Side-chain swaps in an antibody Fv directed at a Haloarculaceae Rec domain

Target Rec domain: MADTIAVLLVDEDTDVLELTQTFLELEDDTISVTTETSARDALDRLESESFDCVVSDYSMPSMSGIEFLQEVRDRVPGLPFFFFTGKDREEVETEAGDIEITGHVRKGTGTERYGELADEIRSAVERS

Starting Fv, with heavy (HC) and light (LC) chains each numbered sequentially: VH: QITLKESGPTLVKPTQTLTLTCTVSGFSLTDYDVHWIRQPPGKALEWLGVIGRRGRKYYNAAFMSRLTITKDNSKNQVVLTMNNMDPVDTATYYCARPYDDRSGFAYWGQGTLVTVSS VL: DIQMTQSPSSLSASVGDRVTITCKASQDIFFLLAWYQQKPGKAPKLLIYDASNRATGVPDRFSGSGYGTDFTFTISSLQPEDIATYFCQQSFLNSYTFGQGTKLEIK

Backbone model:
């Protein structure tokens, strides 16, 4: 019986959400993606549904990625949380300070970025 | 001042193995994918494969049985190996790098013409 | 394999003309399409990425549009230096397929 990895994917760009969901689920058929266009809606969903991992854009207008990460940590301590963003890792880590980020995958060309993301998700879920 | 440069033999005999090296400068191979693309004279570009920043490899299905891409991050080198060369493999071979986190190859080497002939 | 069909294969136009080139993908590639200019003996030069965005330093006369399977590249006012071959290229699912090219000449 295959274990499904439930991923909550947050990005305000609906085209990016559709593309990212499509590629992640193609890369690993055990990954099931739920999408949200706002951090607020994503937090509401976390309170009503169980997820194995959160993947979030960094630059969101109403709630920054760092604010969203903190809100997720307050609700579900230890839940794997990844940024999938154009910002490099050093920039994100500098702004995050002491807040623990499970991982960071920088967006790139083609489907390589989604393979990297899927690998990171699997590794983090297996460790928790 | 991002540069890529292809080097290796310009003449190869049929059945031999081609080895080309792409030497990069101005960026780290741990940050960007590097692709190999070729162009037969007067024909369309053909994508051969990619080695990702974390070492993942993807190959064009038409070539995957004879194609290997490797890299050495510390030497800034990406190596293409292509077995069992044939005259139809005569082409200009390029290495190229993506434009940041977007589609498209923004940076190309100058290319090297490889002729496969007896 | 995703095939890219480019039209026309060759085109002749006058300086100042509007030029349009199309590419069709054999399946949905979303916005994952680029356009290149290539002059004889040179490597391709990226003009448009993600279907519609100009690469750095590319003049405003070059533009792209499209989503899914049908894509259009336009030169709004042809200049003498625009003599080249133009290619589209998709980057969906570890596949990177180029169109066969459109050779552009000036009358």

All structures and changes in binding were computed predictions, and none was measured in the laboratory.

(1) Tryptophan in place of HC Arg53, with histidine in place of LC Leu32, left the predicted hold on the target looser than that of the parent, the best design so far. Neither Fv could be placed reliably on the target, so contacts offered no explanation.

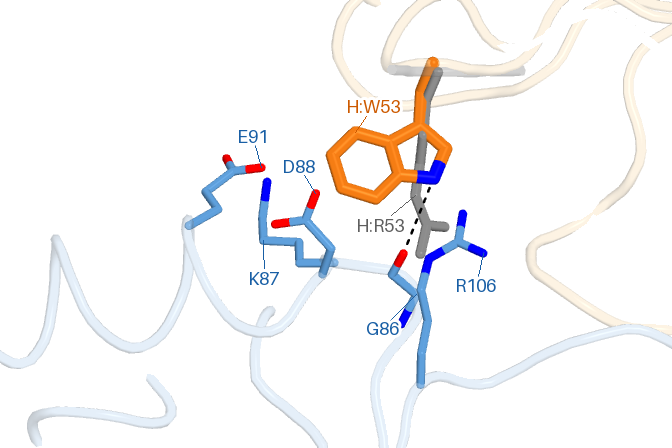
Tryptophan (orange) in place of HC Arg53 (gray) near target Lys87, Asp88 and Arg106 (blue), with the parent laid onto the mutant's pose. The close-ups each come from a single predicted structure, whose polar contacts are dashed; the text goes by what most predictions agree on, which may be fewer bonds.

(2) Tyrosine in place of HC Arg54 and aspartate in place of LC Asn94 gave weaker modelled binding than the parent. The binding position again remained uncertain, leaving the cause unknown.

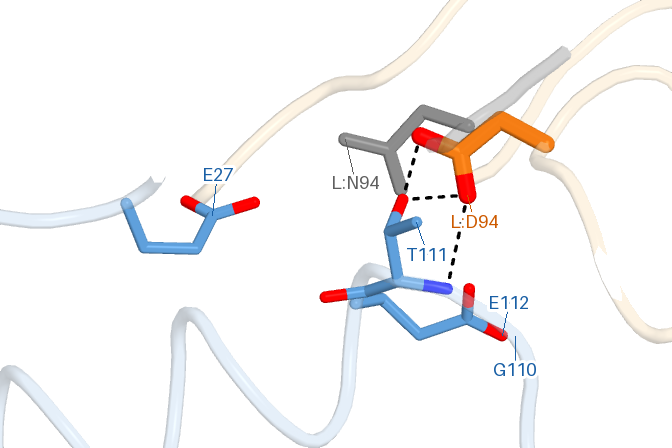
Aspartate in place of LC Asn94, near target Glu27, Thr111 and Glu112.

(3) In the computational screen, glycine in place of HC Asp101 with leucine in place of LC Tyr96 was predicted to weaken binding. No dependable complex emerged to show why, and the starting Fv remained the parent.

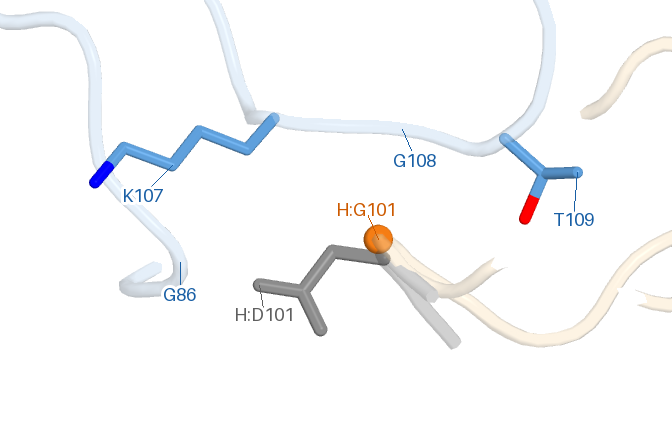
Glycine in place of HC Asp101, near target Lys107, Gly108 and Thr109.

(4) Glycine in place of HC Asp101 with tyrosine in place of HC Arg102 seemed to enhance predicted affinity greatly. A well-defined complex appeared, in which HC Tyr102 lay against target Val16, Leu19 and Lys107 and hydrogen-bonded to that lysine, while HC Gly101 grazed target Gly108 and Thr109. An aromatic ring plausibly suited this nonpolar patch beside a lysine better than a positively charged arginine, although the glycine may also have contributed. Both swaps were carried forward.

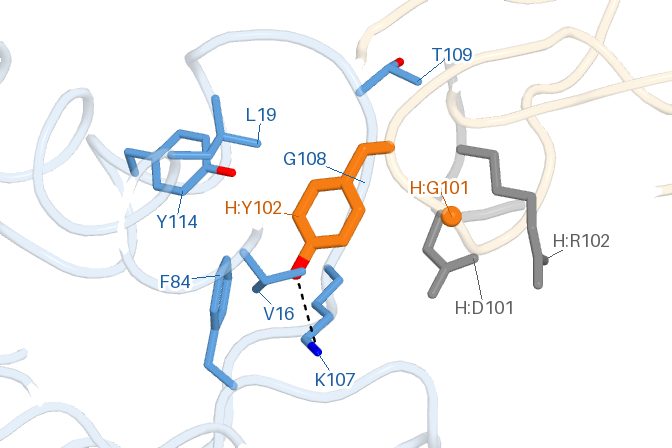
Tyrosine in place of HC Arg102 and glycine in place of HC Asp101, near target Val16, Leu19 and Lys107.

(5) With histidine in place of HC Arg54 and tyrosine in place of HC Asp100, computed affinity came out behind the parent's. The histidine hydrogen-bonded to target Glu116 but lacked the arginine's salt bridge to target Glu120, and the tyrosine only brushed target Thr109. A shorter, largely neutral side chain probably served these glutamates less well.

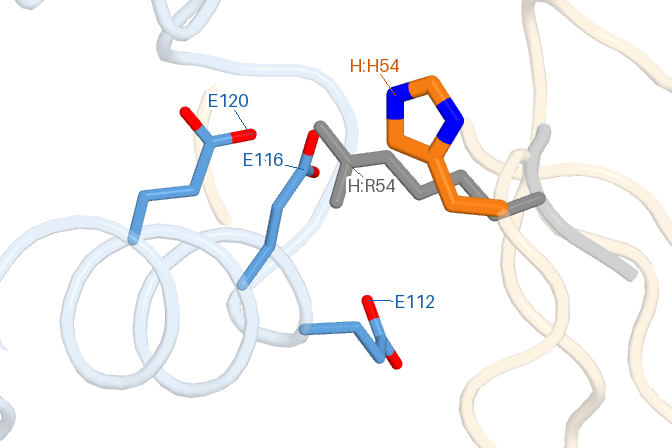
Histidine in place of HC Arg54, near target Glu112, Glu116 and Glu120.

(6) Glutamine in place of both HC His35 and HC Arg53 loosened the predicted hold. HC Gln35 gained a hydrogen bond to target Glu112, and HC Gln53 exchanged a salt bridge with target Glu116 for backbone-mediated hydrogen bonds to target Arg106 and Glu116. However, LC Phe30 lost contact with target Leu19, and LC Tyr67 with target Asp15 and Glu18, which may have outweighed the gains.

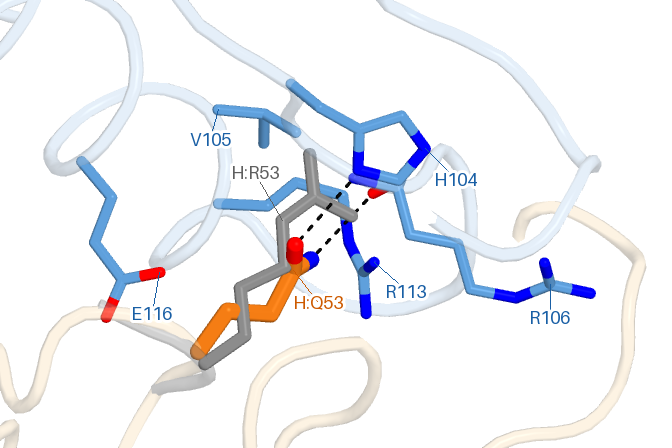
Glutamine in place of HC Arg53, near target Arg106, Arg113 and Glu116, with the parent laid onto the mutant's pose.

(7) Arginine in place of HC Tyr102, histidine in place of LC Asn94 and tryptophan in place of LC Tyr96 gave far weaker predicted binding than the parent. The complex was no longer well defined. Removing the ring from target Val16 and Leu19 was a likely cause, though the LC swaps could not be excluded.

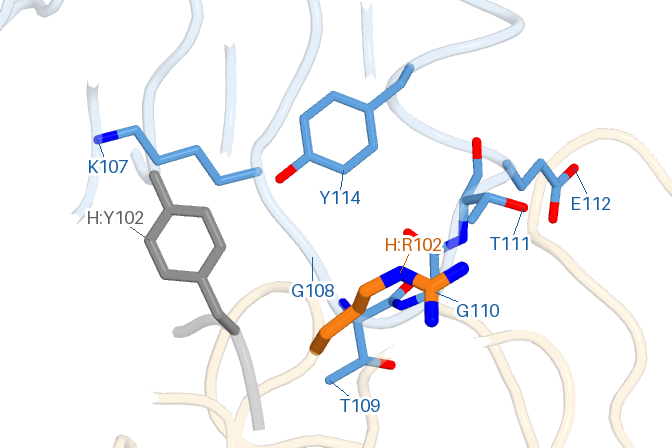
Arginine in place of HC Tyr102, near target Lys107, Thr109 and Tyr114, with the mutant laid onto the parent's pose.

(8) Serine in place of HC Tyr102 with leucine in place of LC Tyr96 was predicted to weaken binding sharply. The Fv again had no reliable placement. In the parent, LC Tyr96 had only skimmed target Thr109 and Gly110, so the likelier explanation was that serine was too small to replace the packing of HC Tyr102.

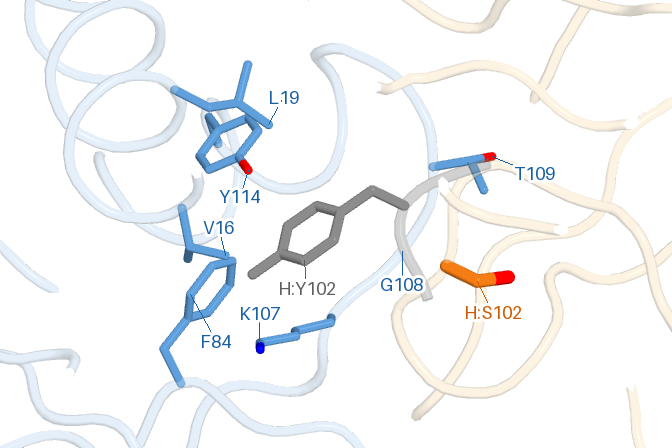
Serine in place of HC Tyr102, near target Val16, Leu19 and Lys107.

(9) Aspartate in place of HC Gly101, glutamate in place of HC Tyr102 and phenylalanine in place of LC Asn94 appeared to diminish modelled affinity. The aspartate formed a salt bridge with target Arg113, and the phenylalanine traded a hydrogen bond to target Thr111 for packing against target Phe23, Glu27 and Thr111. These gains apparently failed to offset the loss of the tyrosine's contacts, as the glutamate merely grazed target Thr109.

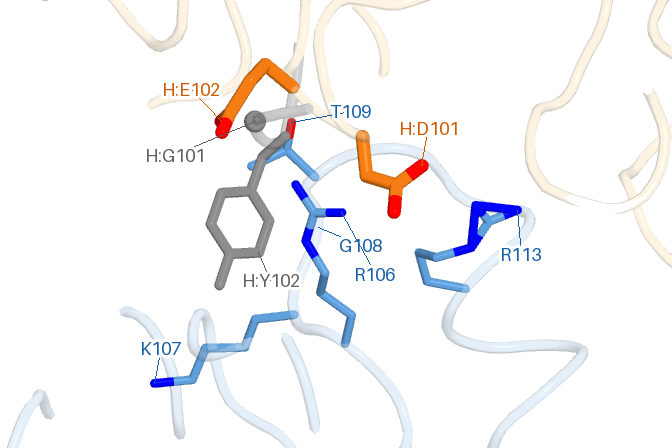
Glutamate in place of HC Tyr102 and aspartate in place of HC Gly101, near target Thr109 and Arg113, with the parent laid onto the mutant's pose.

(10) With lysine in place of HC Gly52 and histidine in place of HC Tyr58, predicted affinity fell far behind the parent's. Both original residues had bordered target Glu112, and the mutant gave no trustworthy complex. A long lysine may have lacked room where glycine had been, despite the complementary charge nearby.

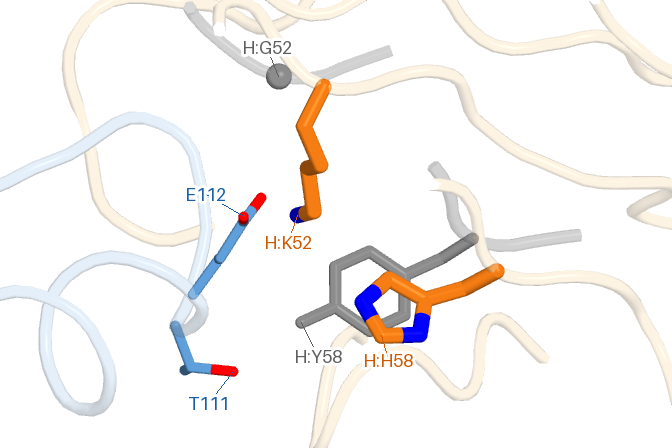
Lysine in place of HC Gly52 and histidine in place of HC Tyr58, near target Thr111 and Glu112.

(11) Phenylalanine in place of HC Tyr32 and serine in place of HC Gly101 left the computed hold looser. Either ring made only glancing contact with target Arg106, and the serine added a main-chain hydrogen bond with target Thr109. The contacts did not explain the decline.

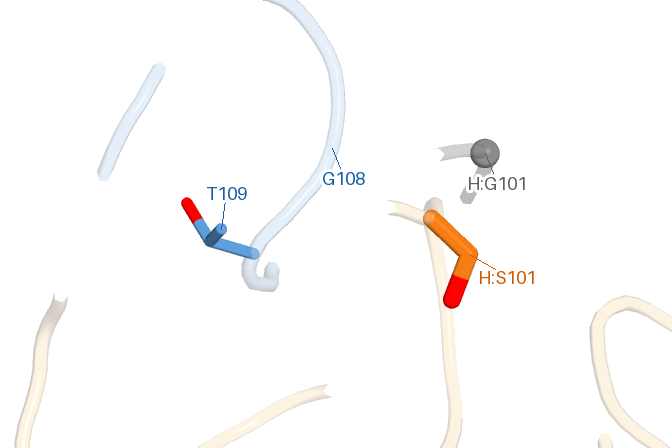
Serine in place of HC Gly101, near target Gly108 and Thr109.

(12) Tyrosine in place of HC Arg53 and leucine in place of LC Phe30 gave far stronger predicted binding than the parent. The arginine had formed a salt bridge with target Glu116 but sat close to the positive charges of target Arg106 and Arg113. The tyrosine rested against target Glu112, Arg113 and Glu116 and hydrogen-bonded to the last, presumably relieving repulsion while preserving contact. The HC backbone from Tyr53 to Gly55 also bonded to target Glu112. LC Leu30 retained contact with target Glu18 and Leu19 but not Thr22. Neither swap was tested alone, and both entered the new parent.

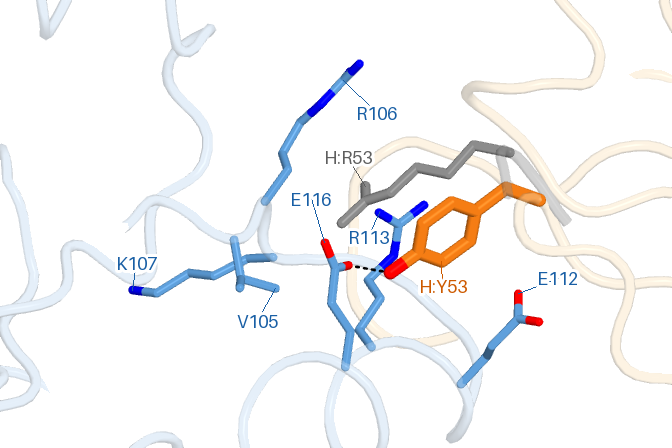
Tyrosine in place of HC Arg53, near target Arg106, Glu112, Arg113 and Glu116.

(13) Glutamate in place of HC Asp33, alanine in place of HC Gly52 and tyrosine in place of LC Leu30 were predicted to weaken binding severely. The glutamate gained a salt bridge to target Arg113, the alanine pressed against target Glu112 and Glu116, and the new tyrosine hydrogen-bonded to target Glu18. Yet HC Tyr53 lost its hydrogen bonds to target Glu112 and Glu116, suggesting that added bulk nearby had displaced it.

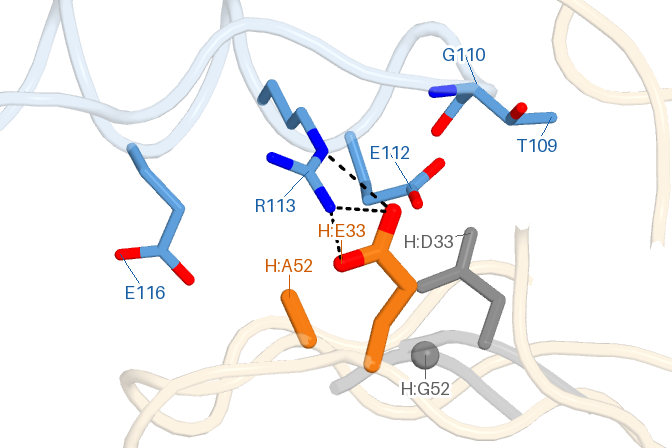
Glutamate in place of HC Asp33 and alanine in place of HC Gly52, near target Glu112, Arg113 and Glu116.

(14) Histidine in place of HC Tyr58, glutamate in place of HC Asp100 and histidine in place of LC Asn94 seemed to enhance computed affinity. Whereas the asparagine had hydrogen-bonded to target Thr111, LC His94 bonded to target Glu27 and Glu112, a plausible role for a ring that can donate hydrogen bonds to acids. The swapped HC residues remained marginal contacts. The Fv also shifted, bringing HC Tyr32 onto target Thr109 and HC Asp33 and Val50 onto target Glu112, so no single swap could be credited. All three were carried forward.

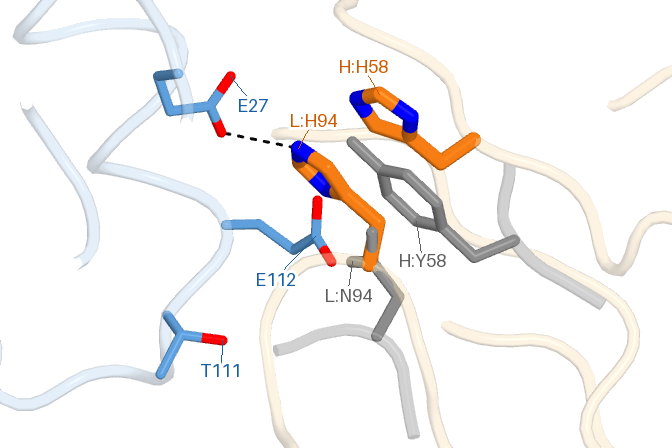
Histidine in place of both LC Asn94 and HC Tyr58, near target Glu27, Thr111 and Glu112.

(15) With tyrosine in place of HC Arg56 and lysine in place of LC Leu93, modelled affinity came out far behind the parent's. The arginine's salt bridges to target Glu27 and Asp119 gave way to packing against target Glu112. The leucine had covered target Phe23, Leu26 and Glu27, whereas the lysine found no lasting partner. Lost charge pairing and lost nonpolar contact could both have contributed.

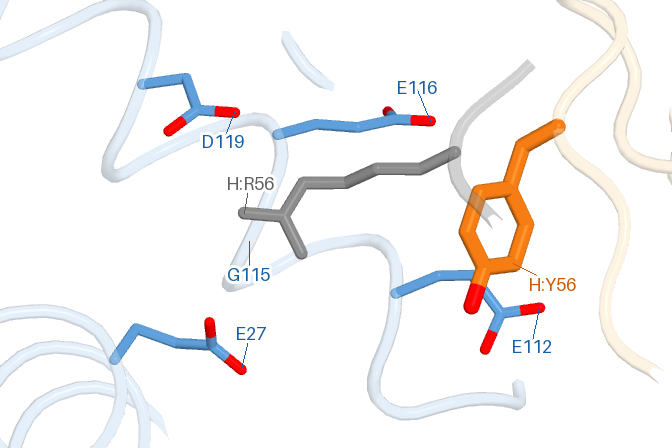
Tyrosine in place of HC Arg56, near target Glu27, Glu112 and Asp119.

(16) Arginine in place of HC Tyr53 and glutamate in place of HC Tyr102 loosened the predicted hold. The arginine regained its salt bridge to target Glu116, but also its proximity to the like charge of target Arg113. The glutamate touched target Leu19 and hydrogen-bonded to target Tyr114 but lacked the ring's packing against target Val16, Gly108 and Thr111. Neutral rings apparently suited these sites better.

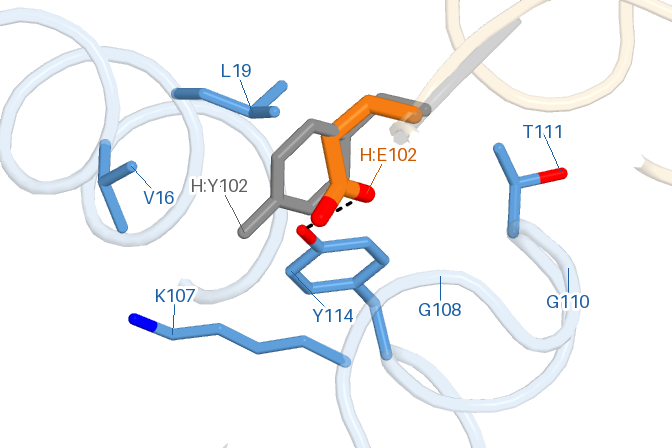
Glutamate in place of HC Tyr102, near target Val16, Leu19 and Tyr114.

(17) Serine in place of HC Glu100, glutamine in place of LC Phe92 and serine in place of LC Tyr96 gave far weaker predicted binding than the parent. Little changed at HC position 100, which still skimmed target Gly108. The glutamine did not reproduce the phenylalanine's packing against target Thr22, Phe23 and Leu26, and LC Ser96 lost the tyrosine's hydrogen bond and packing with target Glu112. HC Gly101 also lost its main-chain bonds to target Thr109 and Gly110, suggesting a disturbance that spread across the interface.

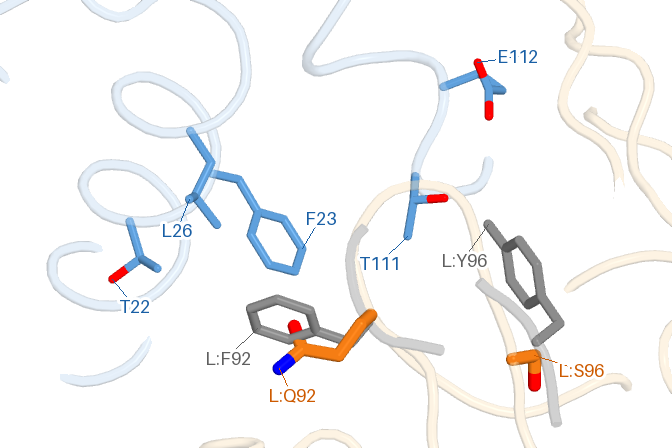
Glutamine in place of LC Phe92 and serine in place of LC Tyr96, near target Phe23, Leu26 and Glu112.

The best design overall was mutant 14, predicted to bind far more strongly than the starting Fv. It carried HC Tyr53, His58, Glu100, Gly101 and Tyr102, together with LC Leu30 and His94.

Its sequence was: VH: QITLKESGPTLVKPTQTLTLTCTVSGFSLTDYDVHWIRQPPGKALEWLGVIGYRGRKHYNAAFMSRLTITKDNSKNQVVLTMNNMDPVDTATYYCARPYEGYSGFAYWGQGTLVTVSS VL: DIQMTQSPSSLSASVGDRVTITCKASQDILFLLAWYQQKPGKAPKLLIYDASNRATGVPDRFSGSGYGTDFTFTISSLQPEDIATYFCQQSFLHSYTFGQGTKLEIK

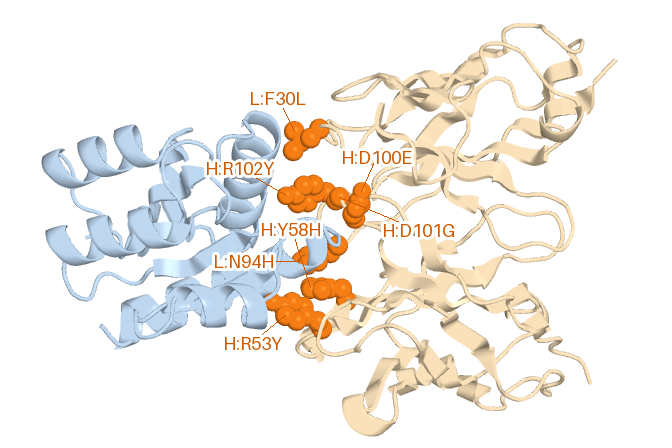
The final complex, with the target pale blue, the Fv pale orange and side chains differing from the start as orange spheres.

Because swaps were always combined, preferences at single positions remained inferences. The predictions favored aromatic and aliphatic side chains over the target's helical face from Val16 to Leu26, supplied by HC Tyr102 and by LC Leu30, Phe31, Leu32, Phe92 and Leu93. Beside these, they favored glycine at HC 101, whose backbone paired with target Thr109 and Gly110. The acidic surface was best matched by HC Arg54 at target Glu116 and Glu120, HC Arg56 at target Glu27 and Asp119, and the hydrogen-bond donors LC His94 and Tyr96 at target Glu112. At HC 53, where target Arg113 adjoined Glu116, a neutral tyrosine was preferred.

The predictions disfavored mutants with small or charged residues at HC 102, anything larger than glycine at HC 52, a positive charge at HC 53, loss of arginine at HC 54 or 56, polar residues at LC 92 or 93, or replacement of LC Tyr96. New salt bridges and hydrogen bonds often failed to improve predicted binding when established packing was lost.